Reading a minibinder interface on a MerR family regulator

The starting design is a helical minibinder of 83 residues that rests its second and third helices against a MerR family transcriptional regulator from Actinomycetes. Every structure and binding outcome here is computed, and none has been measured.

Target sequence: MRIGELARRAGVAPRLLRYYEQQGLIRAGRAENGYREYVEADVARAARVATMVRSGIPTRLVRAILDLENTPSTEVAQCTRLLAEQLATELTEIEGRIDCLGKSRDTIRDFLARTEHSELITPAAGSTAPGSRPSAARPAG

Starting binder: SGILRAFVEELKKFGEYPEFNFLIELLRELIAEERDEGRIEIISDTIELVEQVMRQHPGDAEKMRFLRRVRRELQRLMAELES

A model of the two together, with the target as the first chain:
């Protein structure tokens, strides 16, 4: 598929896909005429890259995460102290972002819990039925 | 478009960051685009890139002030085109 179709399916502007490719976050094949060509797996990868970036993860860190996912477990023992220190710094940054998002989630949950609409707070995992119906009698009209 | 050309020249002075080179490409596309719909698309993409670049370079106060100026001007142009 061409970059325009990838963009539509992944929900990412074509110009930003070109930027992600330049940063090494996605890779294009080349057709014989020199055009960029993408496969079905690239849709999921581009969407995942975009989700991580839109969540506030810097592109350099996104690249590091993707590289680690492709690292065979047999090569972990070769990790240098310099690389480990760099990854620990990135981990601290990720943990800070998770903490910020968790506090934001808790603020919204606490507010909703104090309203008459507290049934909107879940879905907790496994909750498939709303626990309540509106308790107010149906007003006329 | 004179302020956009000035931004391109200023970006060249910040050196060889790939993200700044790509930002220059987007600003040049915006300068060349004559249709309002095309301008709106490029401005939107450019603002998203500027915000990403600012997260990459939080410790460089001069670059951050400049990038905030670029974002502010792009937001002003977007508002102008949508009115």
């Amino acid at each position: 598929m061409r970059i325009g179709e990838l963009a539509r399916r992944a929900g990412v502007a074509p110009r930003l896909l070109r930027y992600y490719e330049q940063q090494g976050l996605i890779r294009a094949g080349r057709a014989e005429n020199g055009y960029r060509e993408y496969v079905e797996a690239d849709v999921a990868r581009a969407a995942r890259v975009a989700t991580m970036v839109r969540s506030g993860i810097p592109t350099r860190l996104v690249r590091a995460i993707l590289d680690l996912e492709n690292t065979p477990s047999t090569e972990v023992a070769q990790c240098t102290r310099l690389l480990a220190e760099q990854l620990a710094t990135e981990l601290t940054e990720i943990e800070g972002r998770i903490d910020c998002l968790g506090k934001s989630r808790d603020t919204i949950r606490d507010f909703l819990a104090r309203t008459e609409h507290s049934e909107l707070i879940t879905p907790a995992a496994g909750s498939t039925a709303p626990g309540s119906r509106p308790s107010a009698a149906r007003p006329a009209g | 478009s004179g302020i956009l050309r000035a931004f391109v020249e200023e970006l060249k002075k910040f050196g060889e960051y790939p993200e700044f080179n790509f930002l220059i490409e987007l600003l040049r596309e915006l300068i060349a685009e004559e249709r309002d719909e095309g301008r709106i698309e490029i401005i939107s993409d450019t603002i998203e890139l500027v915000e990403q670049v600012m997260r990459q370079h939080p410790g460089d106060a001069e670059k951050m002030r400049f990038l905030r100026r670029v974002r502010r001007e792009l937001q002003r142009l977007m508002a102008e085109l949508e009115s």

The binder's second helix lies along a helical stretch of the target bearing R15, R18, Y19 and Q22. Its third helix also meets target R15 and Y19, along with L16, Y20, V53, R54, P58 and T59. Each variant is built on the best design so far, called the template, and compared with it. Substitutions always refer to the binder.

In the second helix, binder P18 makes a backbone hydrogen bond to target Q22. Is the P18→Q variant expected to keep, gain or lose binding?

Result: Likely to lose it. The prediction cannot place this variant confidently, so there are no new contacts to read. Glutamine could make the same backbone bond, which suggests that proline helps by restraining the local shape.

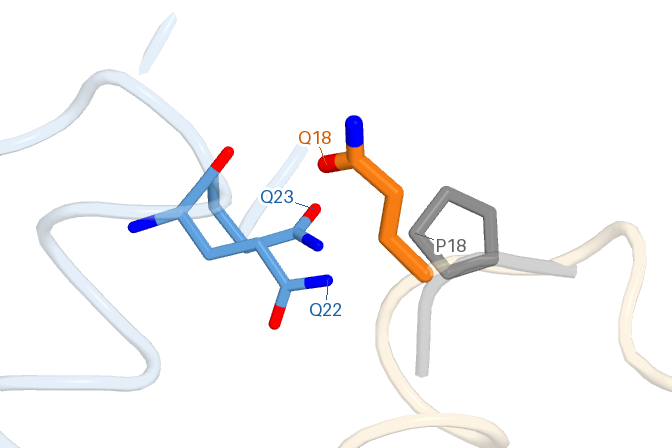
P18→Q laid onto the template's pose near target Q22 and Q23, with the old side chain gray, the new one orange and target residues blue. Throughout, dashed lines are the polar contacts of just the one model drawn; some don't hold up in repeat predictions, and the text doesn't count them.

Binder E19 rests against the ring of target Y19. Does E19→G deserve priority when choosing binders to make?

Result: No, predicted binding falls, and no reliable arrangement emerges. Glycine leaves no side chain to meet the tyrosine and may also loosen the helix.

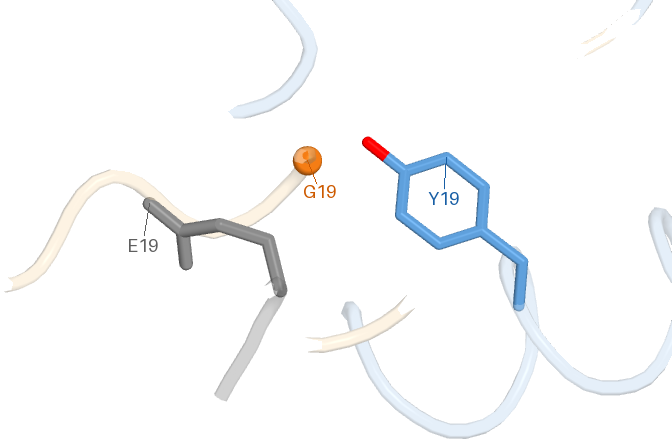
E19→G beside target Y19.

On the third helix, binder D45 lies against target R15 and forms a salt bridge with it. Could D45→I cost the binder some of its grip?

Result: Yes, the modelled grip loosens and the binder's position becomes uncertain. Isoleucine cannot pair with arginine's positive charge, a likely reason for the loss.

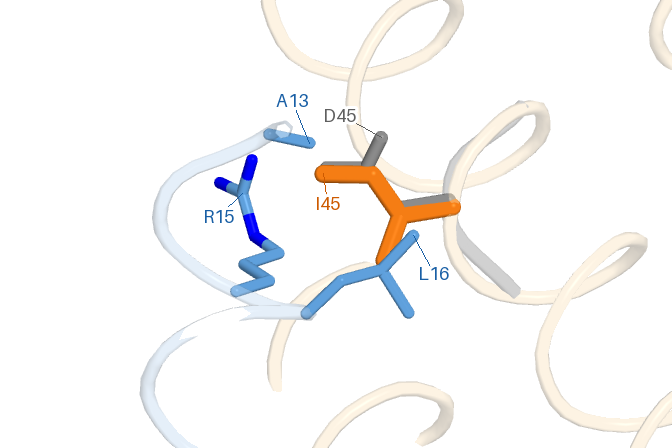
D45→I overlaid on the template's pose, with target A13, R15 and L16.

Binder E29 forms salt bridges with target R15 and R18, while binder Q56 touches target P58 and hydrogen bonds to T59. How is binding expected to respond to E29→W with Q56→F?

Result: It is likely to weaken, and the complex is poorly defined. Both substitutions replace polar contacts with bulky rings, and either could be responsible.

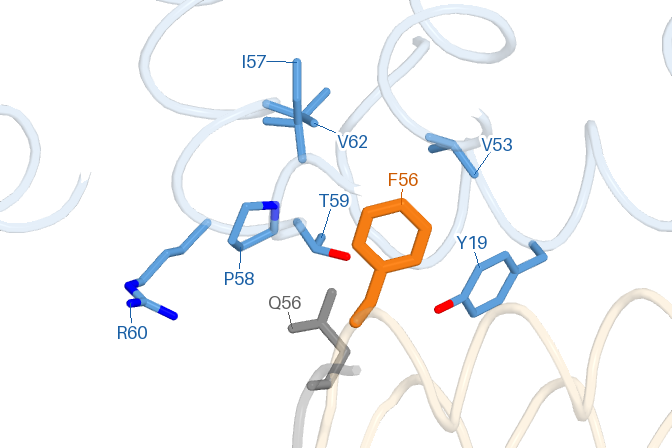
Q56→F among target Y19, V53, P58 and T59.

Leucine offers a hydrophobic alternative where binder E19 meets target Y19. Should E19→L be a priority?

Result: No, computed binding drops, with no dependable placement. A greasy side chain might seem to suit a tyrosine, but glutamate apparently supplies something more, perhaps its charge or reach.

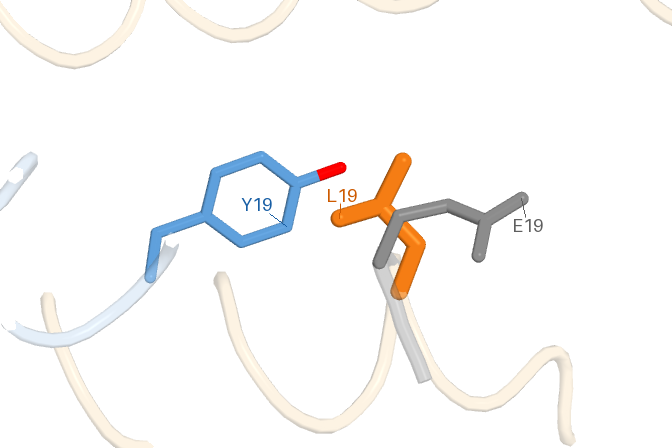
E19→L superimposed on the template's pose beside target Y19.

Histidine puts a ring at that same contact between binder E19 and target Y19. Would E19→H change the binder's hold?

Result: Yes, the predicted hold weakens. The model is too uncertain to show whether the rings meet, so contacts do not explain the loss.

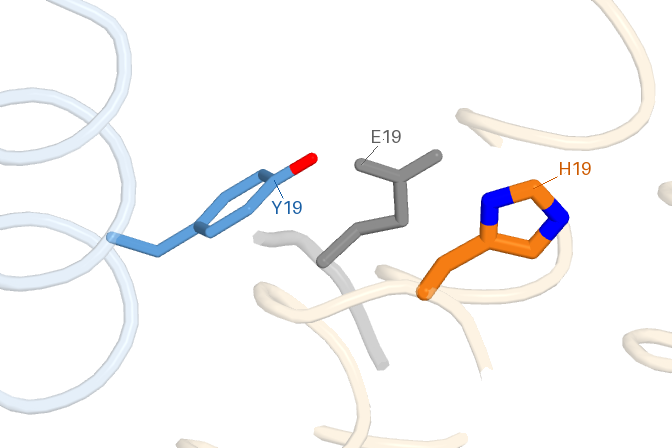
E19→H and target Y19, shown in the template's pose.

Binder F22 nestles among target R15, R18, Y19 and Q22, whereas binder R55 only grazes target V53 and G56. Is F22→D with R55→N expected to keep, gain or lose binding?

Result: Likely to lose it, with no convincing docked structure. Trading a well-surrounded ring for a small acid is the natural suspect, although this pair cannot separate the effects.

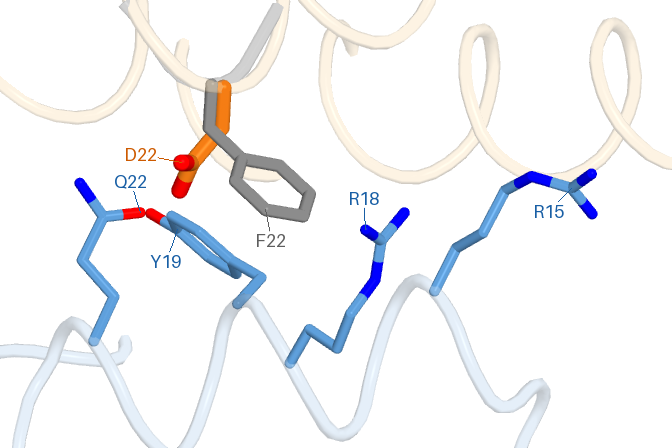
F22→D laid onto the template's pose among target R15, R18, Y19 and Q22.

Binder I42 leans on target R15, which also borders the site of binder F22. Is F22→V with I42→L worth prioritizing?

Result: No, predicted binding declines and the placement is unreliable. Both positions stay hydrophobic, so shape may matter: valine could be too short, or leucine could fit poorly.

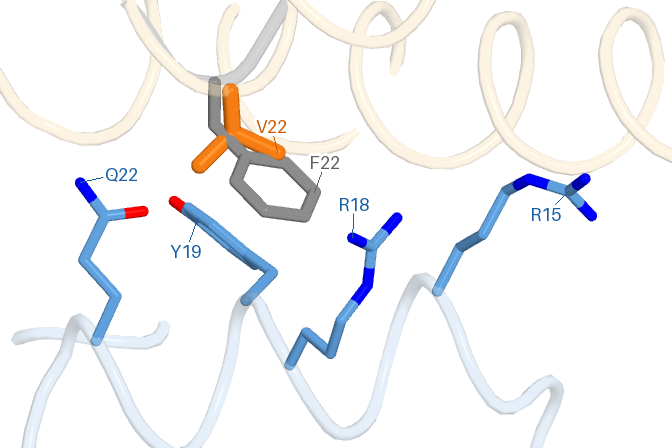
F22→V overlaid on the template's pose, with target R15, R18, Y19 and Q22.

F22→R alone replaces the ring lying between target R15, R18, Y19 and Q22 with a long, charged chain. Could it cost some grip?

Result: Yes, the computed grip slackens, and no clear binding position emerges. Arginine probably gives up ring packing while bringing positive charge close to the target's arginines.

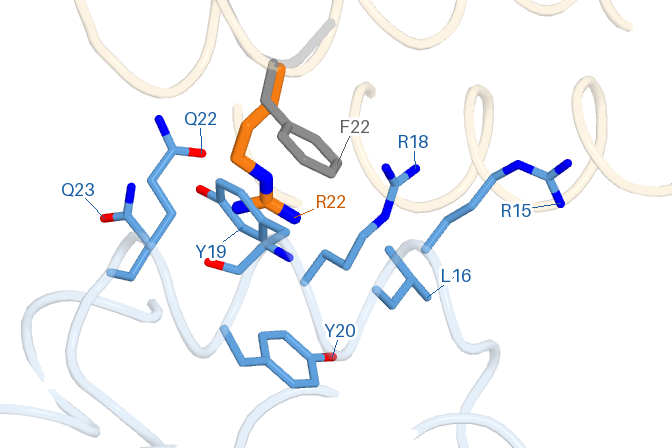
F22→R in the template's pose, near target R15, R18, Y19 and Q22.

Binder R55 makes only glancing contact with target V53 and G56. What is R55→H expected to do to binding?

Result: A large gain is predicted, and this variant becomes the template. H55 settles against G56 in a target loop, and elsewhere binder E25 gains a salt bridge to target R18. A compact ring may fit against glycine's exposed backbone better than a long, flexible arginine does.

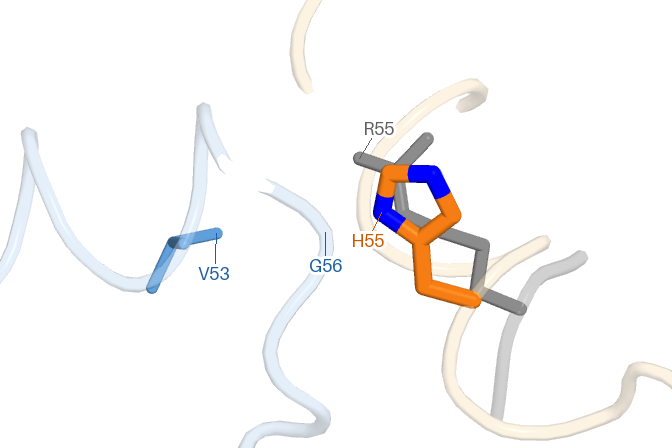
R55→H beside target V53 and G56.

Binder E48 touches target L16 and forms a salt bridge with R54. In this template, binder Q56 hydrogen bonds to target Y19 and T59 and rests against the latter. Should E48→A with Q56→V be prioritized?

Result: No, predicted binding falls sharply, leaving no trustworthy structure. Neither new side chain can make those polar contacts, though the share of blame is unknown.

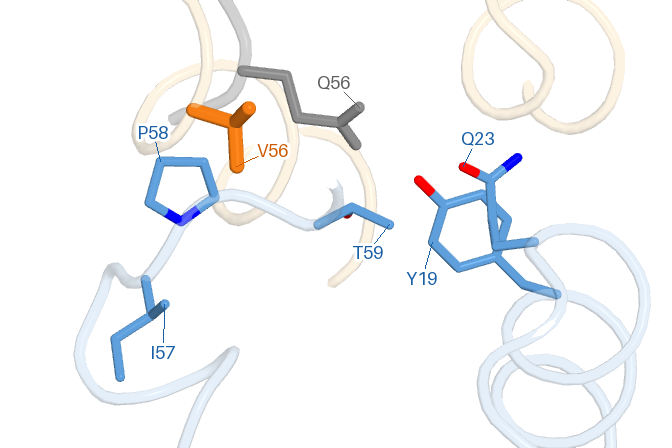
Q56→V laid onto the template's pose near target Y19, P58 and T59.

Binder E19 still lies against target Y19. Could E19→D, which keeps the charge on a shorter chain, affect the grip?

Result: Yes, the modelled grip loosens greatly, and the binder has no assured position. Charge alone appears insufficient. With glycine, leucine and histidine also losing, the site seems to favor glutamate's combination of length and chemistry.

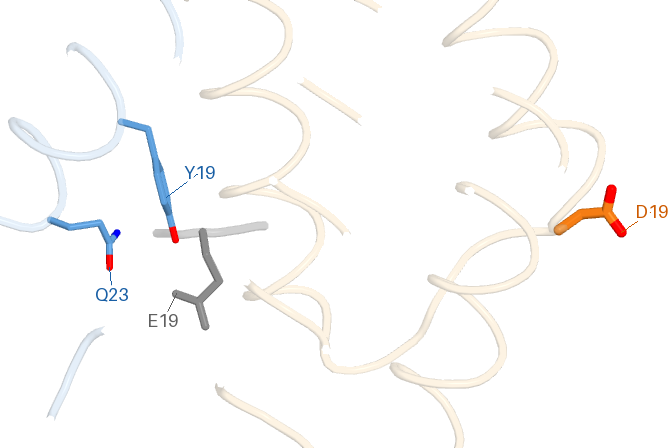
E19→D superimposed on the template's pose, with target Y19 and Q23.

Binder E29 pairs with the charges of target R15 and R18. Is E29→H expected to keep, gain or lose binding?

Result: Likely to lose a great deal. No new contacts can be read with confidence, but a mostly neutral histidine is probably a poor replacement for an acid between arginines.

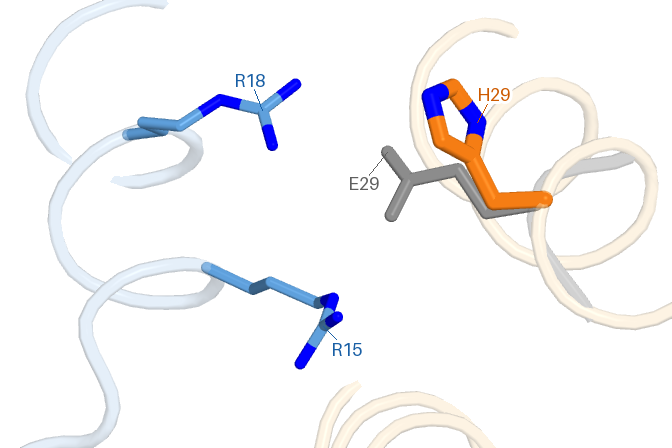
E29→H in the template's pose beside target R15 and R18.

Binder Q52 hydrogen bonds to target Y20 and touches V53. Does Q52→I merit priority?

Result: Yes, predicted binding rises, and I52 joins H55 in the template. Isoleucine keeps the contact with target V53 but gives up the hydrogen bond, and the bridge from binder E25 to target R18 also disappears. A better hydrophobic match to valine plausibly outweighs those losses.

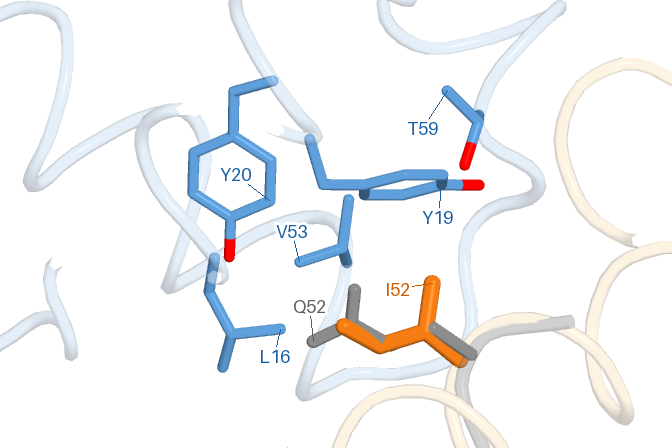
Q52→I among target L16, Y19, Y20, V53 and T59.

Binder E48 lies against target L16 while pairing with the charge of R54. Might E48→W alter the binder's hold?

Result: Yes, the predicted hold is far weaker. Tryptophan touches both target L16 and R54, but the salt bridge is gone. Bulk apparently cannot make up for the charge pairing.

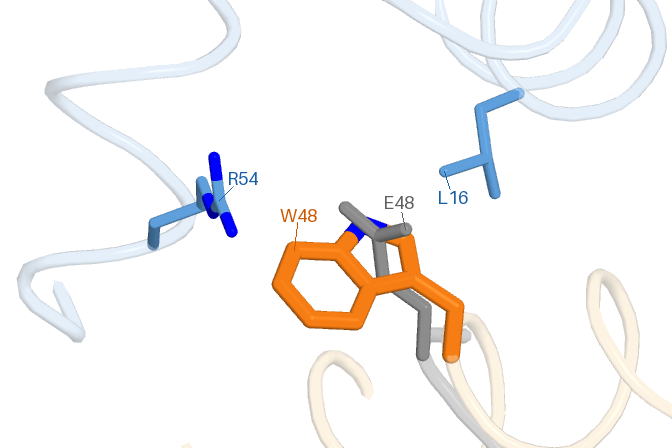
E48→W beside target L16 and R54.

Binder L11, in the first helix, has no consistent target contact, while binder Q56 hydrogen bonds to target Y19 and T59. How is L11→A with Q56→D expected to fare?

Result: Likely to gain binding, and both substitutions enter the template. D56 loses the bond to target Y19 but keeps the packing and hydrogen bonding with T59, and adds a bond to that residue's backbone. Aspartate is well suited to accepting a bond from a backbone amide, which may explain the gain. A11 still makes no regular contact, but an indirect contribution cannot be excluded.

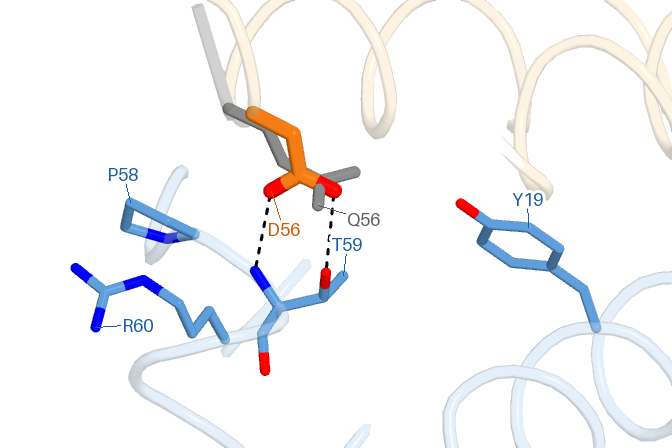
Q56→D near target Y19, P58, T59 and R60.

Binder F22 now sits against target R18, Y19 and Q22. Should F22→L be among the binders to prioritize?

Result: No, computed binding falls, so F22 stays. Leucine reaches only target Y19. Binder P18, L49 and I52 gain contacts with target Q22, L16 and Y19, respectively, but binder E29 loses its bridge to target R18, and binder D45 its packing against target R15. Phenylalanine's broad ring probably fills the site better and helps keep the nearby acids aligned.

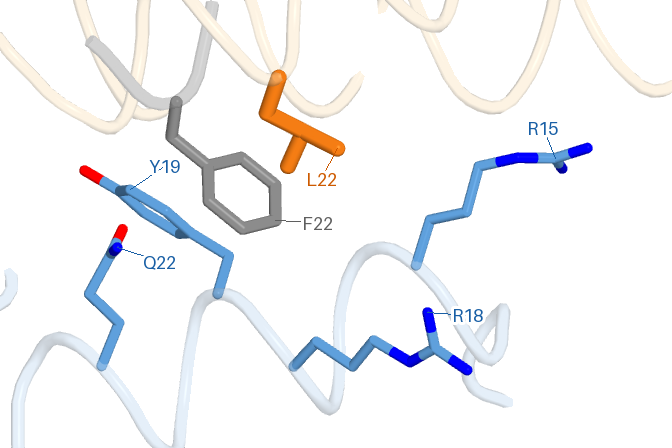
F22→L among target R15, R18, Y19 and Q22.

The best design overall carries L11→A, Q52→I, R55→H and Q56→D. Its interface is confidently modelled, and its predicted binding is far better than that of the start.

Final binder: SGILRAFVEEAKKFGEYPEFNFLIELLRELIAEERDEGRIEIISDTIELVEIVMHDHPGDAEKMRFLRRVRRELQRLMAELES

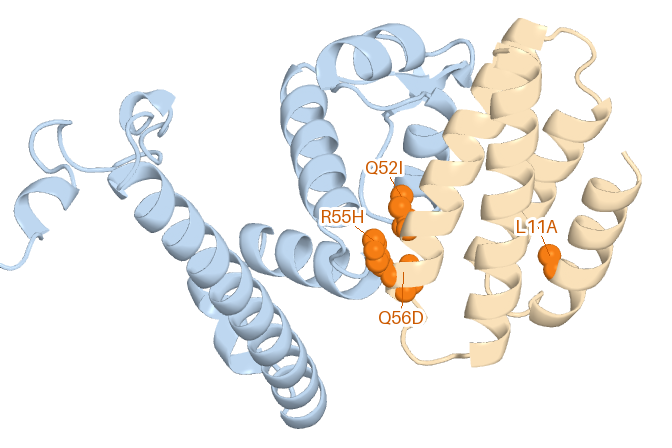
The final complex, with the target pale blue, the binder pale orange and side chains that differ from the start as orange spheres.

The predictions favor a binder that meets this target's arginines with acids: binder E29 against target R15 and R18, binder D45 against target R15, and binder E48 against target R54. Around target Y19, they favor phenylalanine at binder position 22 and glutamate at 19. Binder L26 and I42 add packing against target R15, as binder L49 does against target Y19, though none of these is varied alone. Proline is preferred to glutamine at binder position 18.

Along the third helix, the predictions favor fairly compact side chains: hydrophobic isoleucine at 52 for target V53, histidine at 55 for target G56, and aspartate at 56 for target T59, the last tested only alongside L11→A. They argue against trading the salt-bridging acids for hydrophobic or aromatic residues, shortening or neutralizing binder E19, and putting a smaller or charged side chain in place of binder F22.